Fitting a minibinder to a LytTR family protein from Lacihabitans

This site on a LytTR family DNA-binding domain-containing protein from Lacihabitans mixes hydrophobic side chains, charged groups and an exposed strand edge. A binder has to cover the greasy parts while leaving the polar atoms either water or a partner.

Target sequence: MKQPKILLETQPEMIRHLRADSNYTILFLTDGKRLISGYSLNVFQKLFDDQEFLRINRSNIVHKTFIAEIKLSKSVDSIRLLNNTEIQIPRRRRVEVLEAFSNY

Starting 94-residue minibinder: GLSEKEIKTIKRIKAVIKNKSFSDKEKIIYIAVFVIKSPNVLKKSPKLFKKVRKFMKKVFGDKFKEDSPEAIVKKLKSISEEHKKNPKITFDNQ

Here is the predicted structure of the unmutated complex.
């Protein structure tokens, strides 16, 4: 599988969050910069260590270090990042998301 | 001397501390990431060490007792690992 060019210039630990946006993937870096890639989230998901990165939904992968809180309720499950960005967890993925953490 | 990588890391850590868009928790996590990748920067730059220690004391208050570069690196590693393993989970139920 081809490696995205962007990863030759940026180490994965510098990426806090990836978001699909139309035909592109936006990479949000720890220094506040944004990078844009033509590769899909699926490509990045296959390249990233699943102990470091977690696919939340169709549009979002997050670096586990930057999760501030996982919020569960009867109606909506979500992840809040350290910068207060909120990402919905689809109900069908609740168990898989929780199983990514050590208090299983 | 400082290598080019180390100089860049020092600049990044200083920028994180000054960034008004980041919460104090976010700043600690970013600093931990940079320091773990370049652990000698705190030992090699006394000015950076003092700035990071002052910031961590602000965040953790009187509980923060670490007073050497090595102790701060160890503390930051511990914070990063614990946070990654056990994020806060909130249940909205009775």
């Amino acid at each position: 599988m081809k490696q995205p060019k962007i990863l030759l210039e940026t180490q994965p630990e510098m990426i806090r969050h990836l978001r699909a946006d139309s035909n592109y993937t936006i990479l949000f870096l720890t220094d506040g910069k944004r990078l844009i890639s033509g590769y899909s989230l699926n490509v990045f998901q296959k390249l990233f260590d699943d102990q470091e990165f977690l696919r939340i939904n169709r549009s979002n992968i997050v670096h586990k270090t930057f999760i501030a809180e996982i919020k569960l309720s009867k109606s909506v499950d979500s992840i809040r990042l350290l910068n207060n960005t909120e990402i919905q967890i689809p109900r069908r993925r609740r168990v898989e998301v929780l199983e990514a953490f050590s208090n299983y | 001397g400082l290598s080019e990588k180390e100089i860049k890391t020092i600049k990044r850590i200083k920028a994180v501390i000054k960034n008004k868009s980041f919460s104090d928790k976010e700043k600690i996590i970013y600093i931990a990431v940079f320091v773990i990748k370049s652990p000698n920067v705190l030992k090699k730059s006394p000015k950076l060490f003092k700035k990071v220690r002052k910031f961590m004391k602000k965040v953790f208050g009187d509980k923060f007792k670490e007073d050497s570069p090595e102790a701060i690196v160890k503390k930051l590693k511990s914070i990063s690992e614990e946070h990654k393993k056990n994020p806060k989970i909130t249940f909205d139920n009775q």

All structures here are computed, so read every effect on binding as a prediction, not a measurement.

Initially, the binder's second helix lies against target Met14, Phe66 and Leu82, its fourth helix meets target Thr65, and its terminal strand pairs with target Ile70 and Leu72. Each candidate is made from and compared with the template, the best design so far.

I29M is expected to enhance affinity greatly. On the second helix, methionine keeps isoleucine's contacts with target Thr65 and Leu82 and also reaches Phe66, probably because it is longer and more flexible. Binder Phe22 also settles against target Thr30 and Asp31, and binder Val33 against target Glu13. This becomes the template.

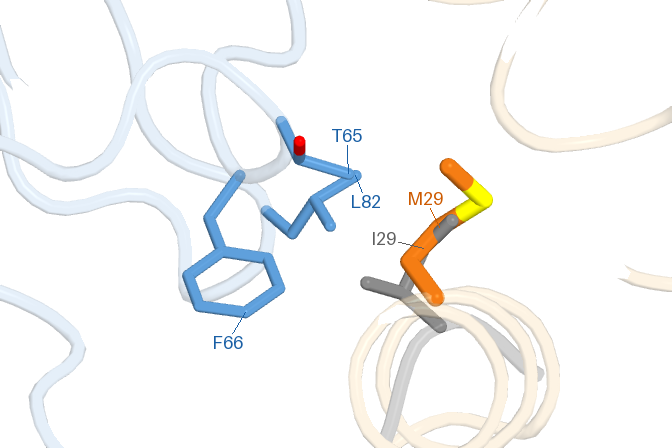
I29M beside target Thr65, Phe66 and Leu82, with the old side chain gray, the new one orange and target residues blue. In every panel, a dashed line is a polar contact in that particular model; the text follows the consensus of the predictions, so the two can differ.

A15S+S38Y is expected to reduce affinity. Neither position had a steady partner before. Ser15 in the first helix now grazes target Asp31, and loop residue Tyr38 hydrogen bonds to target Gln11 and Glu13. However, binder Met29 and Val33 both leave target Phe66, a hydrophobic loss that may outweigh the new polar contacts.

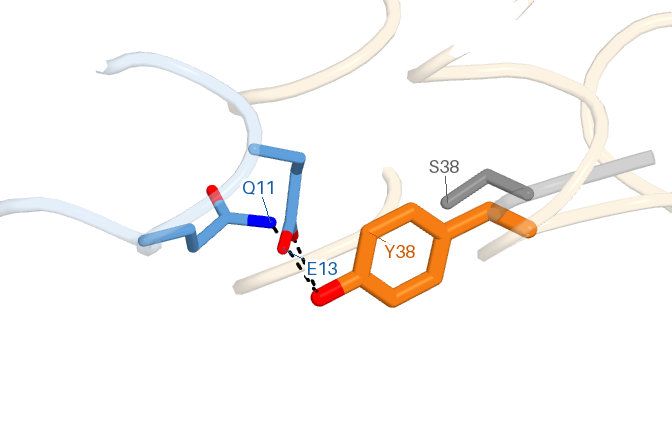
S38Y with target Gln11 and Glu13.

H83Y is predicted to reduce affinity sharply. His83, on the fourth helix, rests on target Thr65 and hydrogen bonds to the backbone of Thr65 and Ile67. With tyrosine, the binder cannot be placed reliably. The longer side chain presumably cannot reproduce the bonding geometry of histidine's ring nitrogens.

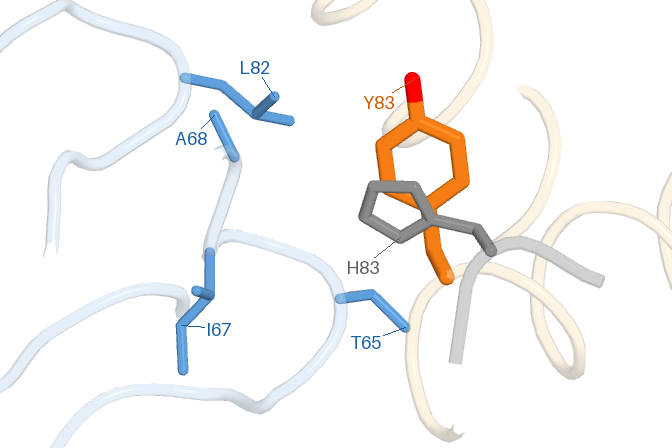
H83Y among target Thr65, Ile67, Ala68 and Leu82.

For N19D, the expectation is greatly reduced affinity. Binder Asn19 hydrogen bonds from a loop to the backbone of target Asp31, and the mutant yields no dependable complex. Aspartate lacks the amide donor and would bring negative charge toward an acid, either of which could be responsible.

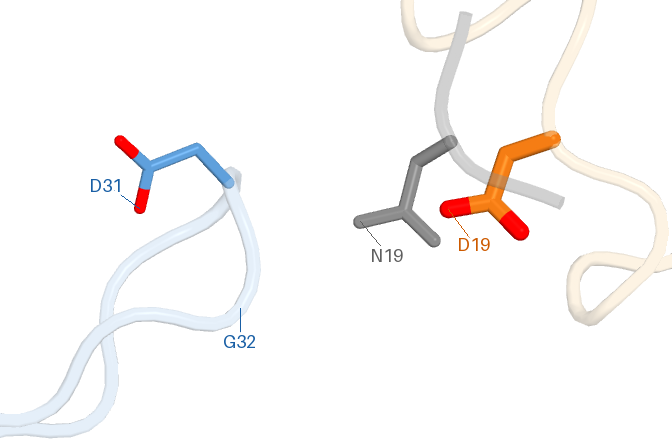
N19D next to target Asp31 and Gly32.

F34H+T90Y is expected to reduce affinity. On the second helix, His34 retains phenylalanine's contacts with target Glu13 and Met14 and adds a hydrogen bond to Thr30. In the binder strand, Tyr90 keeps the backbone pairing but gives up threonine's hydrogen bond to target Glu69. That may be the cost, though neither mutation is tested alone.

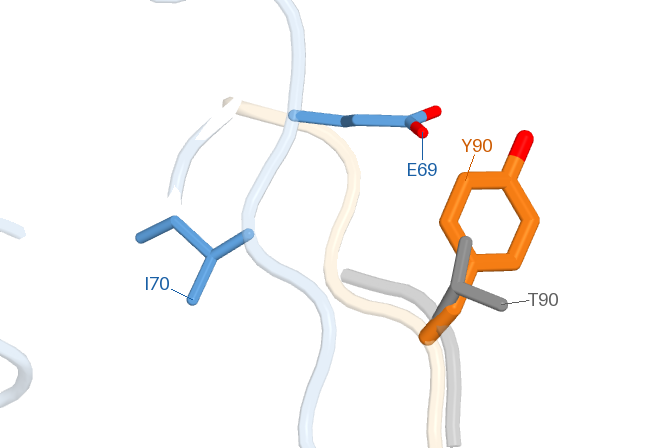
T90Y with target Glu69 and Ile70.

With E26S+P87W, predicted affinity is much reduced. In the template, second-helix Glu26 lies against target Leu82 and Asn83, and loop residue Pro87 against target Ile70 and Phe101. The candidate has no trustworthy arrangement, so lost reach at one position and crowding at the other are only possibilities.

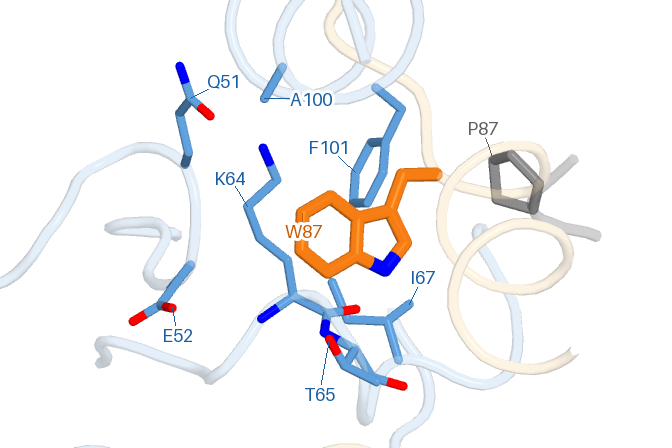
P87W laid onto the template's pose, near target residues including Thr65, Ile67 and Phe101.

A15S+Y30A+F34G is expected to enhance affinity substantially. Trimming second-helix Tyr30 gives up target Arg16 and Thr30 but keeps Phe66. Gly34 lets go of target Glu13 and Met14, while Ser15 brushes target Asp31. Meanwhile binder Lys8 gains a hydrogen bond to the backbone of target Leu8, and binder Val16 meets Asp31. Removing two aromatic rings may let the first helix approach, although no single mutation can take the credit. All three enter the template.

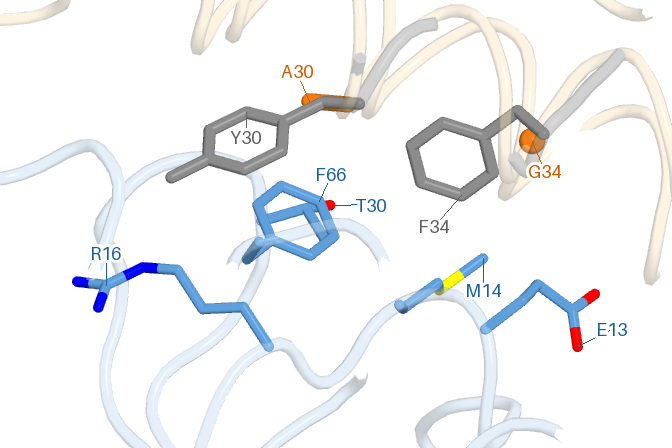
Y30A+F34G with target Glu13, Met14, Arg16, Thr30 and Phe66.

S15V+K37R+P87A is predicted to reduce affinity severely. Val15 sits more fully on target Asp31, and second-helix Arg37 stays on target Glu13 while adding a salt bridge to Glu52. But Ala87 loses target Ile70, keeping only Phe101, and binder Ile89 comes off target Ile70 and Leu72. The gains seem too small to pay for looser hydrophobic packing along the strand.

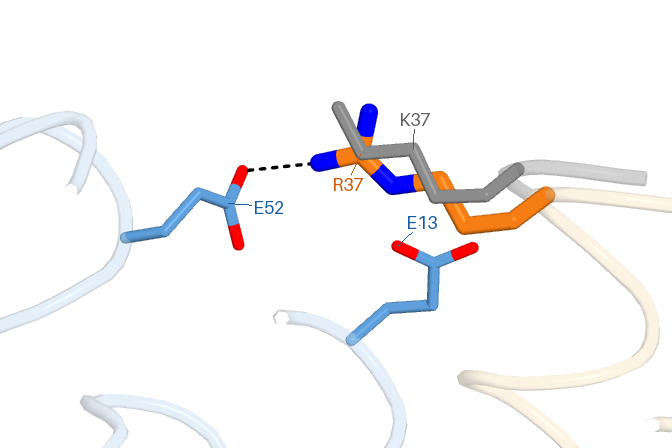
K37R with target Glu13 and Glu52.

D92N is expected to leave affinity about the same. Both residues pair with target Leu72 through the backbone of the binder strand, which probably explains why removing the charge matters little. The template keeps Asp92.

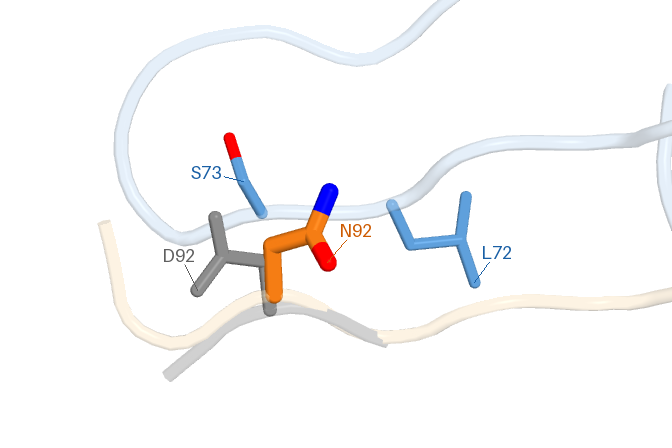
D92N alongside target Leu72 and Ser73.

A30L is expected to reduce affinity greatly. Binder Ala30 touches target Phe66, whereas leucine gives no credible binding mode. Tyrosine fitted here earlier, so size alone is not the explanation. Perhaps the arrangement with the first helix drawn in leaves no room for a branched side chain.

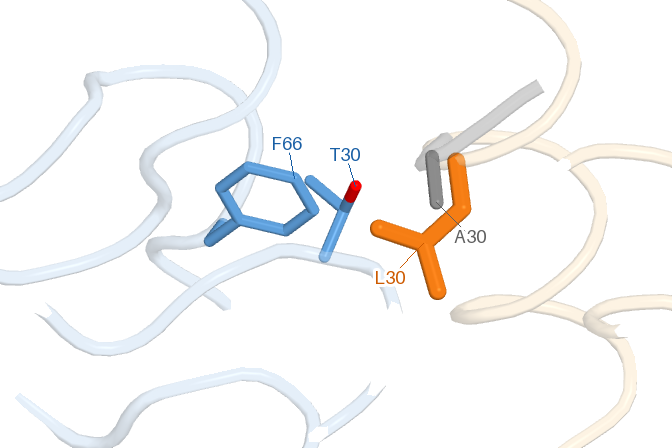
A30L facing target Thr30 and Phe66.

For M29I+A30L+T90V, modeled affinity is strongly reduced, and no reliable complex emerges. At stake are the contacts of binder Met29 and Ala30 around target Phe66, and binder Thr90's hydrogen bond to target Glu69, which valine's side chain cannot make. A30L alone already has this effect, so we learn little about the other two.

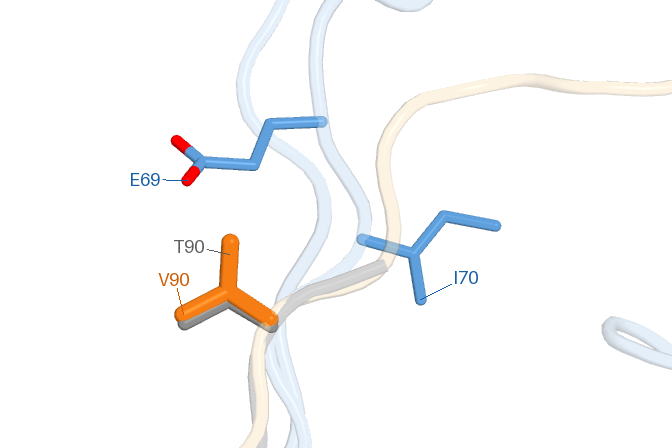
T90V near target Glu69 and Ile70.

K84L+P87L is expected to enhance affinity. On the fourth helix, Leu84 trades lysine's salt bridge to target Glu52 and contact with Thr65 for packing against Lys64, Phe101 and Tyr104. Binder Leu87 keeps target Ile70 and Phe101 and adds Ile67 and Ala68. Together the leucines appear to cover this largely hydrophobic patch better. Binder Ser15 also gains a hydrogen bond to target Asp31. Both mutations are carried forward.

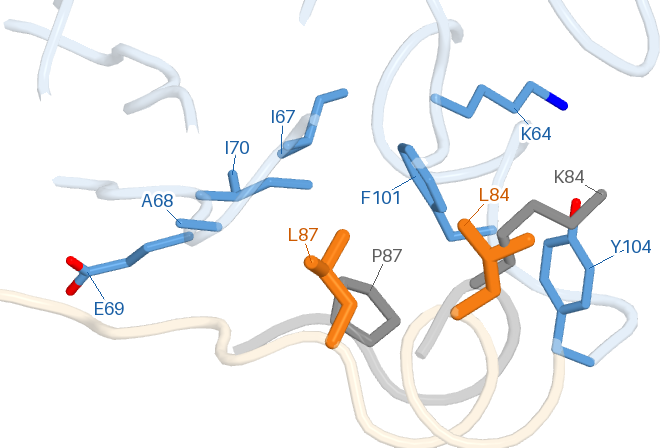
K84L+P87L among target Lys64, Ile67, Ala68, Ile70, Phe101 and Tyr104.

K8Y+D92E leaves predicted affinity essentially unchanged. First-helix Tyr8 exchanges lysine's bond to the backbone of target Leu8 for one to Thr10, and lies against Thr10, Gln11 and Met14. Binder Glu92 stays paired with target Leu72 but loses Ser73, and binder Arg12 loses its packing against target Asp31. Gains and losses may cancel, and the template stands.

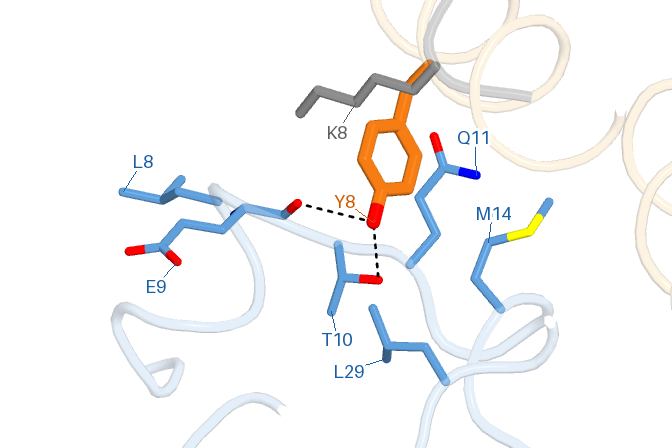
K8Y near target Leu8, Thr10, Gln11 and Met14.

K37E+L87H+D92F is expected to reduce affinity steeply. Glu37 forfeits the salt bridge that lysine now makes with target Glu52 and puts a like charge beside Glu13. The more polar His87 holds only target Phe101 among leucine's partners. Phe92 keeps its backbone pairing and shifts from target Ser73 to Lys71, while binder Ser15 loses its bond to target Asp31. Repulsion and lost packing are both plausible causes.

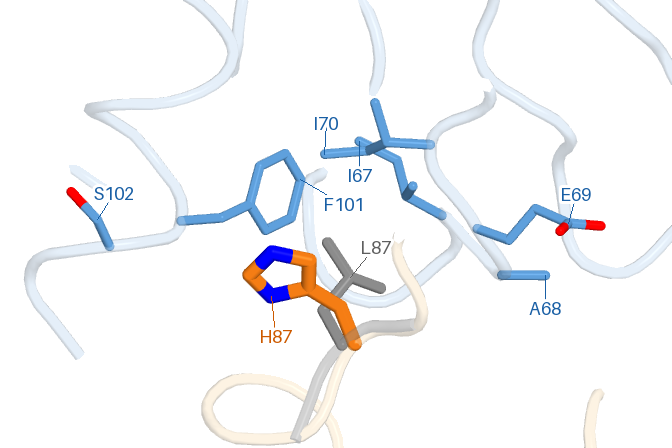
L87H with target Ile67, Ala68, Ile70 and Phe101.

A30S+L84K is predicted to reduce affinity. Ser30 preserves alanine's current contacts with target Thr30 and Phe66 and adds a hydrogen bond to the Thr30 backbone. Binder Lys84 keeps target Tyr104 but loses Lys64 and Phe101. This fits a preference for leucine at 84, though stripping water from the serine could also cost something.

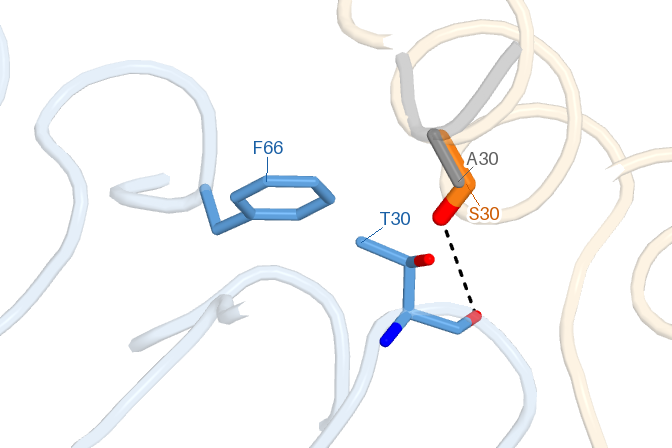
A30S beside target Thr30 and Phe66.

With K85R, affinity is expected to hold steady. Either side chain leans on target Tyr104 from the fourth helix, and both are long and positive, so they seem interchangeable. Lys85 stays.

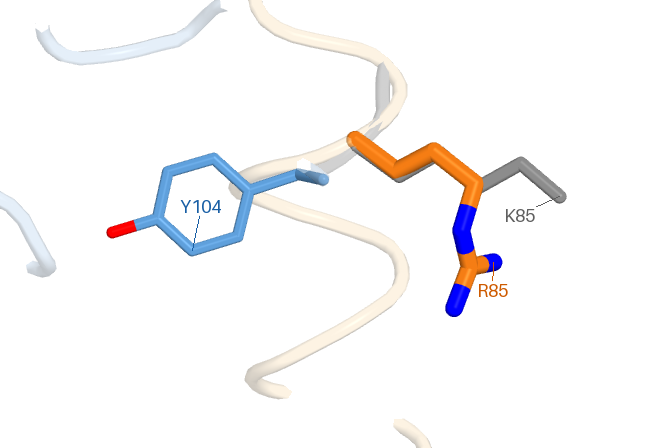
K85R against target Tyr104.

D92N, tried on the present template, is again expected to have little effect on affinity. The side chain loses touch with target Ser73, but the backbone bond to Leu72 persists. The mutation is not adopted.

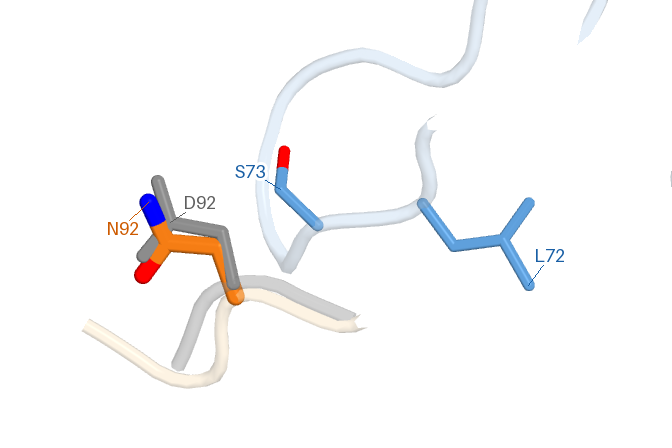
D92N with target Leu72 and Ser73.

The best design overall is A15S+I29M+Y30A+F34G+K84L+P87L, with a confidently modeled interface and greatly enhanced predicted affinity over the start.

Final sequence: GLSEKEIKTIKRIKSVIKNKSFSDKEKIMAIAVGVIKSPNVLKKSPKLFKKVRKFMKKVFGDKFKEDSPEAIVKKLKSISEEHLKNLKITFDNQ

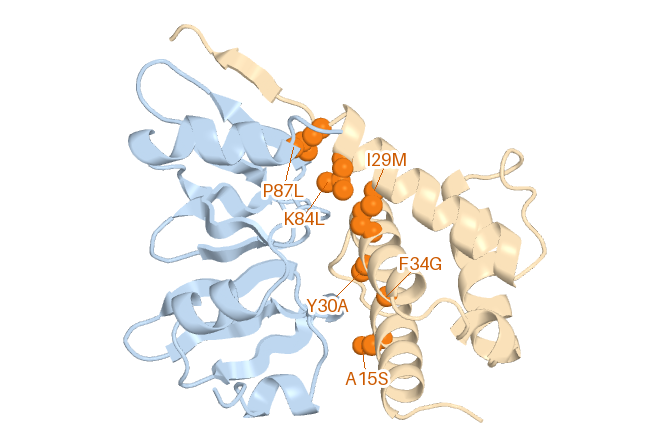
The final complex, with the target pale blue, the binder pale orange and side chains that differ from the start as orange spheres.

The predictions favor aliphatic side chains on two target patches: binder Met29 across target Thr65, Phe66 and Leu82, and binder Leu84 with Leu87 around target Phe101. They also favor small residues at binder positions 30 and 34, introduced together with Ser15, in an arrangement where the first helix reaches target Met14 and Asp31.

The favored polar anchors are binder His83 and Asn19, both bonded to target backbone. The binder strand should stay paired with target Ile70 and Leu72, probably with hydrophobic Ile89 covering them and Thr90 bonding to target Glu69. Binder position 92 tolerates similar polar residues, and 85 accepts lysine or arginine.

The predictions argue most clearly against binder Tyr83, Asp19 and Leu30. Less certainly, since the evidence comes from combined mutations, they disfavor an acid at 37 and alanine, histidine or tryptophan at 87. Above all, they suggest that an extra hydrogen bond or salt bridge here is a poor trade for lost hydrophobic packing.